The target is a DUF3310 domain-containing protein.

Target sequence: MIESSNVNHPKHYTQGGTEVIDVIEYLTSKYPPSIRYSLGNVIKYVCRAPYKGKEEEDLNKGHWYLNRSQSDITASVSKTTCSIPTFDMEAFIQDTAKGYREEQQPFFKSIMYMLDDTEGTPVFRILNLVERDLKALKIA

Starting minibinder: MPSPADLLDRVKREVKAILKRQGASDEQAERLVERVHEKYRDKLLAILAADPSNVVPARAMFRAGIRP

Modelled complex:
């Protein structure tokens, strides 16, 4: 076993063979194009924060991008729905949450589950609730 | 029209269905949901009372708390 990490993939965290970029593409596809970049960064930073030794900085970056997403969304726009991931989203969420302290984990999981839930809830409401749980995650 | 308790019952049924699709037995799904319900009952009722459309975050909260 000589070769272990000389591939072209970035050294960002992967969870059980699922790359964060695939999760980002899956989740953001449910949202209006105008916020996909900003929302993708929210997902990136909340998934990365406990693993890179700069948790507070990463959560603050995620929060900043969340505020941008909120500014760019129209109040009544419904998400495109019915996307099915090619990976195990539940396993990704459970495994990624393990990087957070136990008291933080429910808030991280809640954020991810709300972003994945497509019951027709207006996008602005989902983003506001994500912000509530991101604030709780930051101070938990 | 639906009471916060009716909405909570709906959310519990939906979470049980999700757990079963993920491989839990009926008994396992029941136990996990009831454990979370007992731990978070007042908070769940409060957010559903505040806005009935909070079924999404309530469902997320159940799923998030199932593995404490």
């Amino acid at each position: 076993m000589i070769e272990s990490s000389n591939v072209n993939h970035p050294k960002h965290y992967t969870q059980g063979g699922t790359e964060v970029i695939d999760v980002i593409e899956y989740l953001t596809s449910k949202y209006p194009p105008s916020i996909r970049y900003s929302l993708g960064n929210v997902i990136k930073y909340v998934c990365r924060a406990p693993y890179k030794g700069k948790e507070e900085e990463d959560l603050n970056k995620g929060h900043w991008y969340l505020n941008r997403s909120q500014s760019d969304i129209t109040a009544s726009v419904s998400k495109t729905t019915c996307s099915i991931p090619t990976f195990d989203m539940e396993a990704f969420i459970q495994d990624t949450a393990k990087g957070y302290r136990e008291e933080q984990q429910p808030f991280f999981k809640s954020i991810m589950y709300m972003l994945d839930d497509t019951e027709g809830t207006p996008v602005f409401r989902i983003l506001n609730l994500v912000e509530r749980d991101l604030k709780a995650l930051k101070i938990a | 029209m639906p009471s916060p308790a009716d909405l909570l019952d709906r959310v519990k049924r939906e979470v049980k269905a999700i757990l079963k699709r993920q491989g839990a037995s009926d008994e396992q799904a029941e136990r996990l949901v009831e454990r979370v319900h007992e731990k978070y009952r007042d908070k769940l009722l409060a957010i559903l009372a505040a806005d009935p459309s909070n079924v999404v975050p309530a469902r997320a909260m159940f799923r998030a708390g199932i593995r404490p």

All structures and effects here are computed predictions, and none has been confirmed by experiment.

The first variant of the binder, Ser53Glu/Met61Leu, gives a large predicted gain and becomes the incumbent. Loop residue Ser53 hydrogen-bonds to target Arg125, whereas Glu53 has no stable partner. In helix 3, Met61 makes no lasting contact and Leu61 only grazes target Ser110. These contacts don't explain the gain.

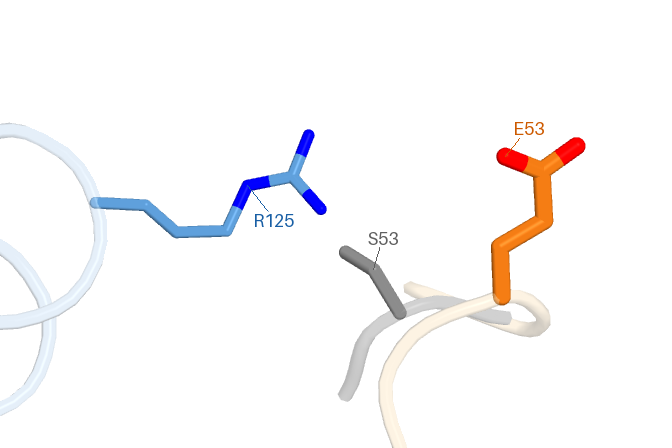
Ser53Glu beside target Arg125, with the old side chain gray, the new one orange and the target blue. The close-ups each come from a single predicted structure, whose polar contacts are dashed; the text goes by what most predictions agree on, which may be fewer bonds.

Arg67Thr/Pro68Gln, at the binder's C-terminus, is predicted to improve binding and is kept. Position 67 trades a salt bridge with target Glu102 for hydrogen bonds to target Gln94 and Lys109. Gln68, replacing an unengaged proline, rests against target Pro106 and also hydrogen-bonds to Lys109. Neutral polar groups may suit the surroundings of that lysine better than another positive charge.

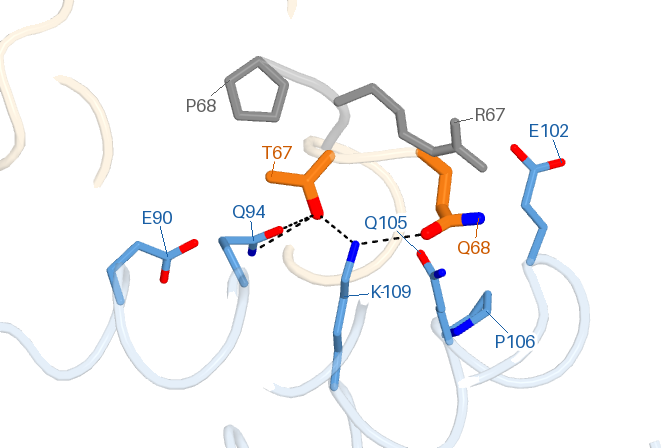
Arg67Thr/Pro68Gln with target Gln94, Glu102, Pro106 and Lys109.

Asp51Phe/Val56Met brings a large predicted loss, so the incumbent stays. Loop residue Asp51 pairs with target Arg125, and Val56 in helix 3 nestles among target Met114, Asp117, Glu119 and Ile126. The variant cannot be placed reliably, perhaps because phenylalanine forfeits the salt bridge or the longer methionine fits poorly.

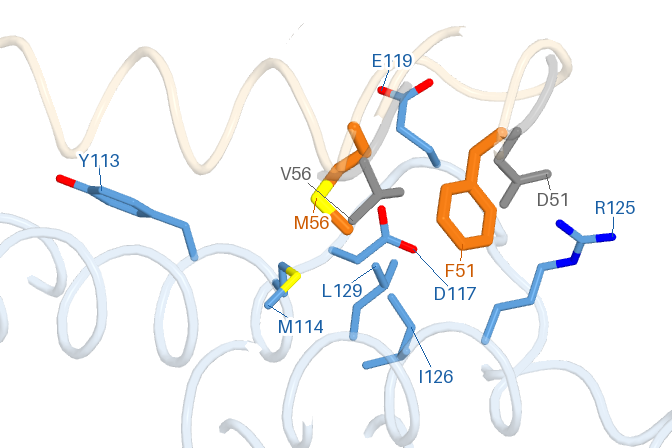
Asp51Phe/Val56Met with target Met114, Asp117, Glu119, Arg125 and Ile126.

Ala60Phe/Gln68Thr is predicted to impair binding severely and is dropped. Ala60 in helix 3 lies against target Ser110 and Met114, where a ring may not fit, and threonine may be too short to reproduce the contacts of Gln68. No trustworthy complex emerges to check either idea.

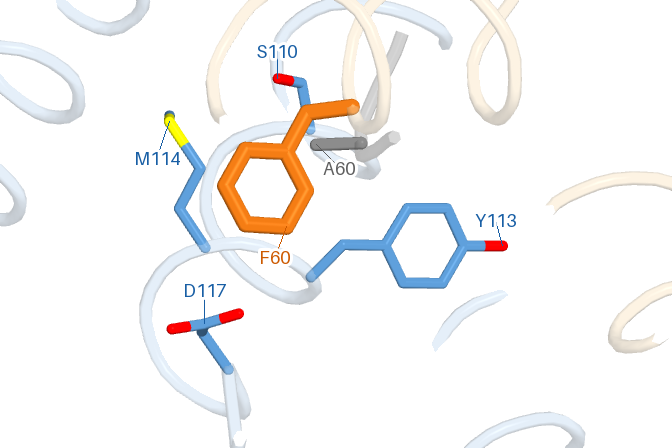
Ala60Phe facing target Ser110, Tyr113, Met114 and Asp117.

With Arg10Leu/Gln22Leu/Arg59Lys, the predicted loss is large and the binding mode uncertain. In the incumbent, Arg10 in helix 1 and Arg59 in helix 3 both form salt bridges to target Glu119, with Arg59 also reaching target Asp117. Binder Gln22 merely brushes target Glu90. Removing one arginine and swapping the other's broad guanidinium for an amine plausibly loosens the hold on this acidic loop.

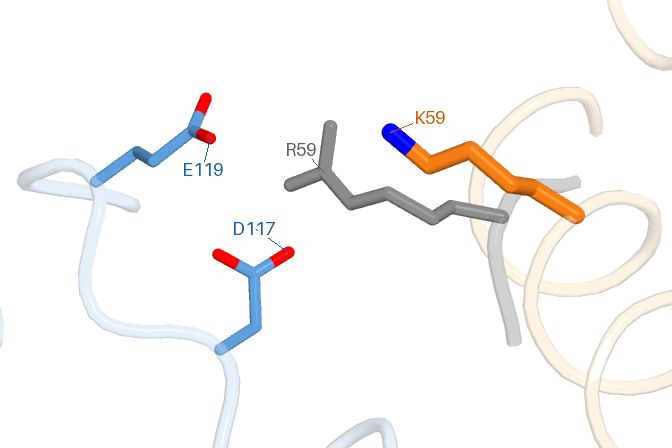
Arg59Lys next to target Asp117 and Glu119.

Ala50Glu/Val56Ile/Pro57Phe yields a large predicted gain and takes over as incumbent. In helix 2, Glu50 forms a salt bridge to target Arg132, where alanine had no steady partner. Ile56 keeps valine's neighbors and adds target Thr121. Pro57 touched only target Leu129, but Phe57 also covers target Met114 and Arg132.

Nearby, binder Glu53 settles against target Arg125 and binder Val55 against target Glu119, while binder Ala60 loses touch with Met114. Fuller hydrophobic packing and the new charge pair could both contribute, but the three mutations cannot be credited separately.

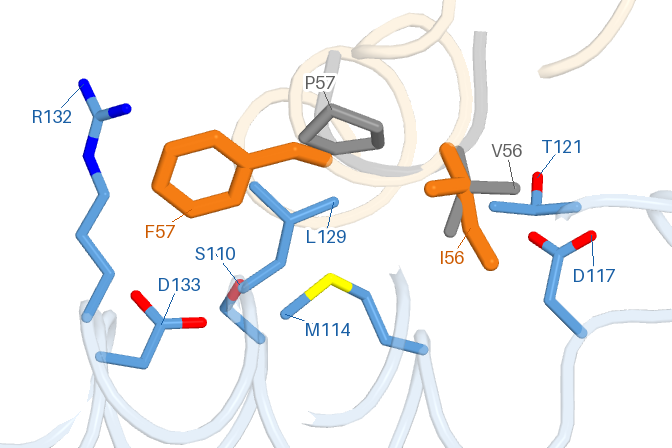
Val56Ile/Pro57Phe with target Met114, Thr121, Leu129 and Arg132.

Arg10Glu/Ala60Ser is predicted to impair binding sharply and is rejected. It has no dependable placement on the target. Glu10 would face target Glu119 with a like charge where arginine made a salt bridge, and Ser60 would put a hydroxyl into alanine's close contact with target Ser110.

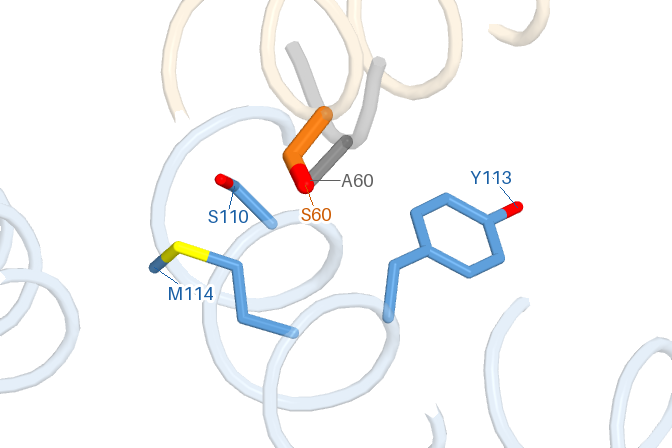
Ala60Ser near target Ser110, Tyr113 and Met114.

For Glu50Asp/Arg59Tyr, the result is a large predicted loss, with the docking left unresolved. Aspartate keeps the charge of Glu50 but may fall short of target Arg132. Tyrosine, being neutral, cannot replace the salt bridges from Arg59 to target Asp117 and Glu119.

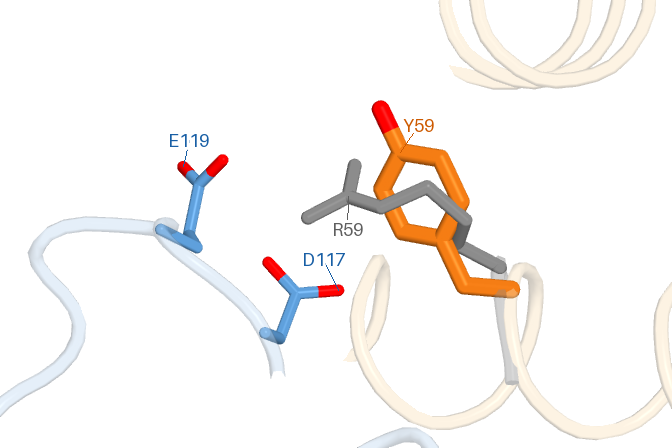
Arg59Tyr by target Asp117 and Glu119, with the variant superimposed on the incumbent's pose.

Ala64Pro/Gln68Phe produces a large predicted loss and no credible complex. Ala64 sits against target Pro106 and Lys109, and proline, lacking a backbone NH, could distort helix 3 there. Phenylalanine also lacks the amide that lets Gln68 offer a side-chain hydrogen bond to that lysine.

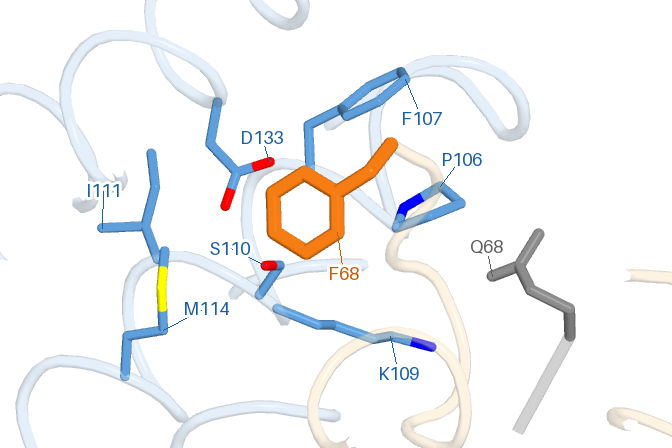
Gln68Phe near target Pro106, Lys109 and Ser110, with the variant overlaid on the incumbent's pose.

Phe57Val/Gln68Pro is predicted to impair binding greatly, leaving the new contacts unknown. Valine probably cannot span target Met114, Leu129 and Arg132 as the ring does, and proline would give up the Gln68 hydrogen bond to target Lys109. Earlier designs dock with Pro68 and without Phe57, though, so lost contacts only partly explain the size of the drop.

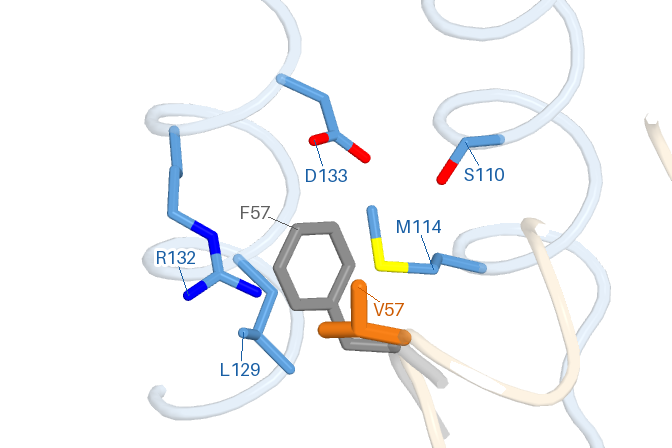
Phe57Val with target Met114, Leu129 and Arg132.

Glu50Lys/Ile56Ala comes out as a large predicted loss. With no reliable arrangement to inspect, the likely reasons are that Lys50 repels target Arg132, which glutamate attracted, and that alanine leaves a gap where Ile56 meets target Met114, Thr121 and Ile126.

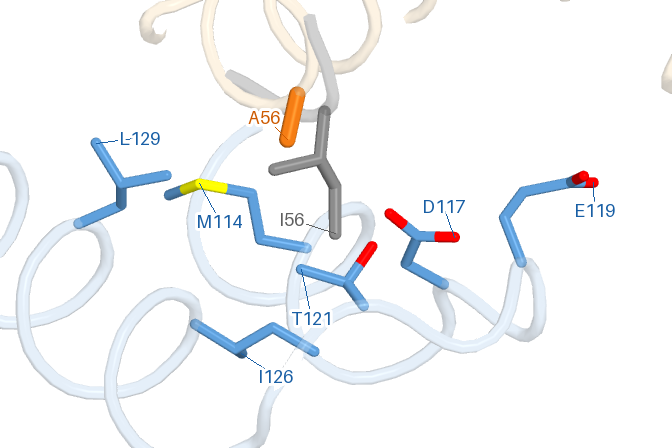
Ile56Ala among target Met114, Asp117, Glu119, Thr121 and Ile126.

Arg10Gln/Ile56Val is predicted to impair binding, and the incumbent holds. Gln10 loses the salt bridge to target Glu119, and Val56 no longer reaches that residue or target Ile126. Binder Arg59 and Val55 also let go of Glu119, and binder Phe57 leaves target Arg132. The binder's loop picks up contacts with target Pro122 and Arg125, which apparently do not compensate.

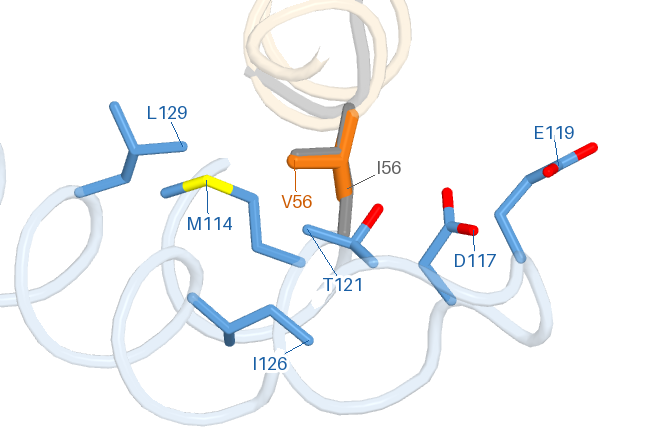
Ile56Val among target Met114, Asp117, Glu119, Thr121 and Ile126.

Glu50Ile/Phe57Ile leads to a large predicted loss, without a well-defined complex. Both original side chains touch target Arg132, one through charge and the other through packing. Isoleucine cannot form the salt bridge, and its branched shape may be a poor substitute for a flat ring over target Met114 and Leu129.

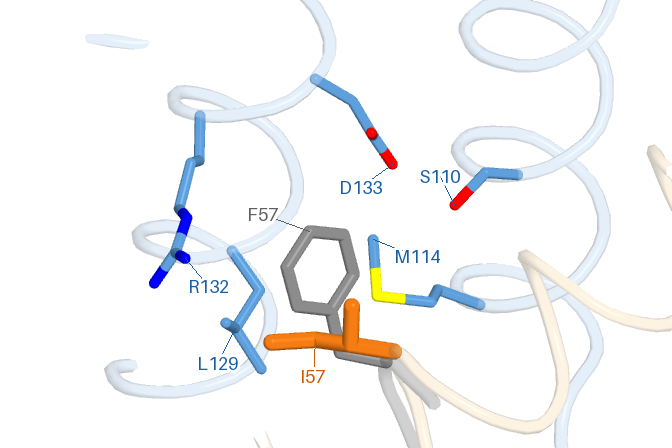
Phe57Ile by target Met114, Leu129 and Arg132, with the variant placed in the incumbent's pose.

Arg63Gln/Ala64Gly, in helix 3, is predicted to impair binding heavily, and the binder's position becomes uncertain. Arg63 pairs with target Glu90 and leans on target Tyr113, while glutamine is shorter and uncharged. Glycine removes the methyl that meets target Pro106 and Lys109 and may also loosen the helix.

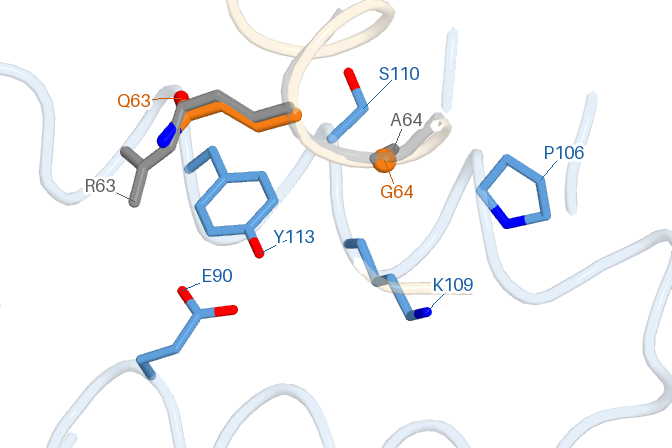
Arg63Gln/Ala64Gly with target Glu90, Pro106, Lys109 and Tyr113, the variant aligned to the incumbent's pose.

Thr67Arg/Gln68Pro, which restores the starting C-terminus, gives a predicted loss and is discarded. Arg67 regains target Glu102, but the hydrogen bonds to target Gln94 and Lys109 vanish and Pro68 finds no stable partner. Elsewhere, binder Gln22 engages target Glu90 and binder Phe57 reaches target Asp133, while binder Val55 and Ile56 lose contacts with the target's acidic loop. The Thr67 and Gln68 pair is thus favored in two backgrounds.

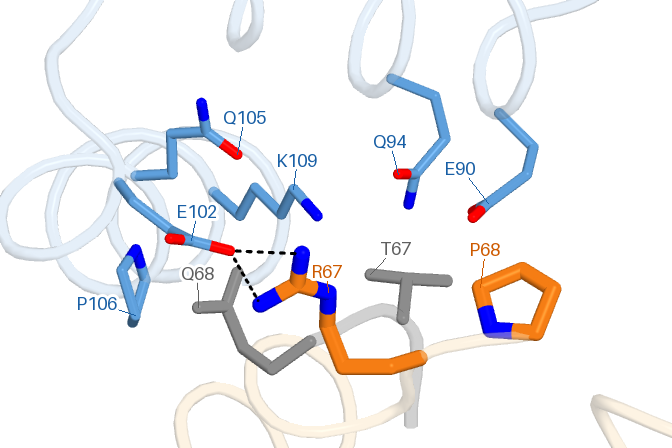
Thr67Arg/Gln68Pro with target Gln94, Glu102, Pro106 and Lys109.

Glu50Arg/Glu53Asn/Arg63Thr shows a large predicted loss. The incumbent's side chains form salt bridges with target Arg132, Arg125 and Glu90, respectively, and the variant docks differently. Arg50 now pairs with target Glu90 and Asp116, Asn53 meets target Pro106 and Ser110, and Thr63 just skims target Ile126. The original charge pattern probably helps orient the binder.

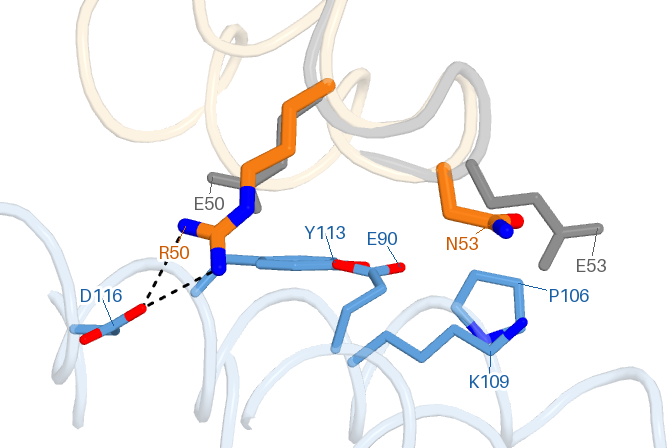
Glu50Arg/Glu53Asn near target Glu90, Pro106, Tyr113 and Asp116, with the old binder superimposed on the variant's pose.

The best design overall carries Ala50Glu/Ser53Glu/Val56Ile/Pro57Phe/Met61Leu/Arg67Thr/Pro68Gln, for a large predicted gain over the start and a confidently modelled interface.

Final sequence: MPSPADLLDRVKREVKAILKRQGASDEQAERLVERVHEKYRDKLLAILAEDPENVIFARALFRAGITQ

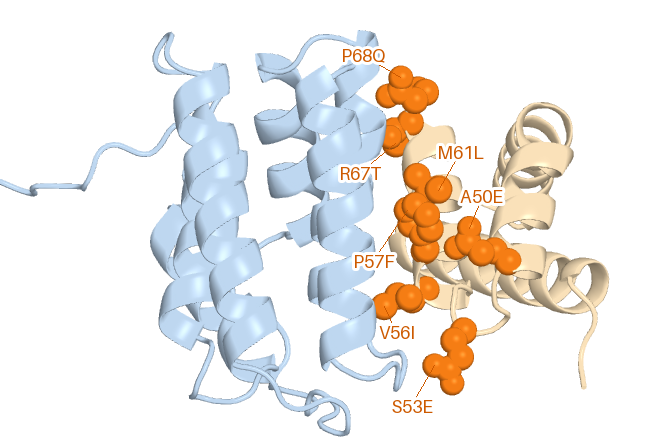
The whole final complex, with the target pale blue, the binder pale orange and side chains that differ from the start as orange spheres.

Against this target, the predictions favor an interface built along helix 3, though every mutation came with others, so single-position preferences are inferences. At its center, they favor a branched hydrophobic residue at 56 and an aromatic one at 57, with isoleucine and phenylalanine covering target Met114, Ile126 and Leu129. Small, helix-friendly alanines suit positions 60 and 64, and neutral polar Thr67 and Gln68 suit the patch around target Gln94 and Lys109.

Around that core, the predictions favor complementary charges. Binder Arg10 and Arg59 serve the target's Asp117 and Glu119 loop, and binder Arg63 meets target Glu90. Binder Glu50 faces target Arg132, while binder Asp51 and Glu53 both pair with target Arg125. The changes to avoid, going by the predicted losses, are removing or reversing these charges, shrinking 56 or 57, replacing the alanines at 60 and 64, and giving up the C-terminal hydrogen bonds.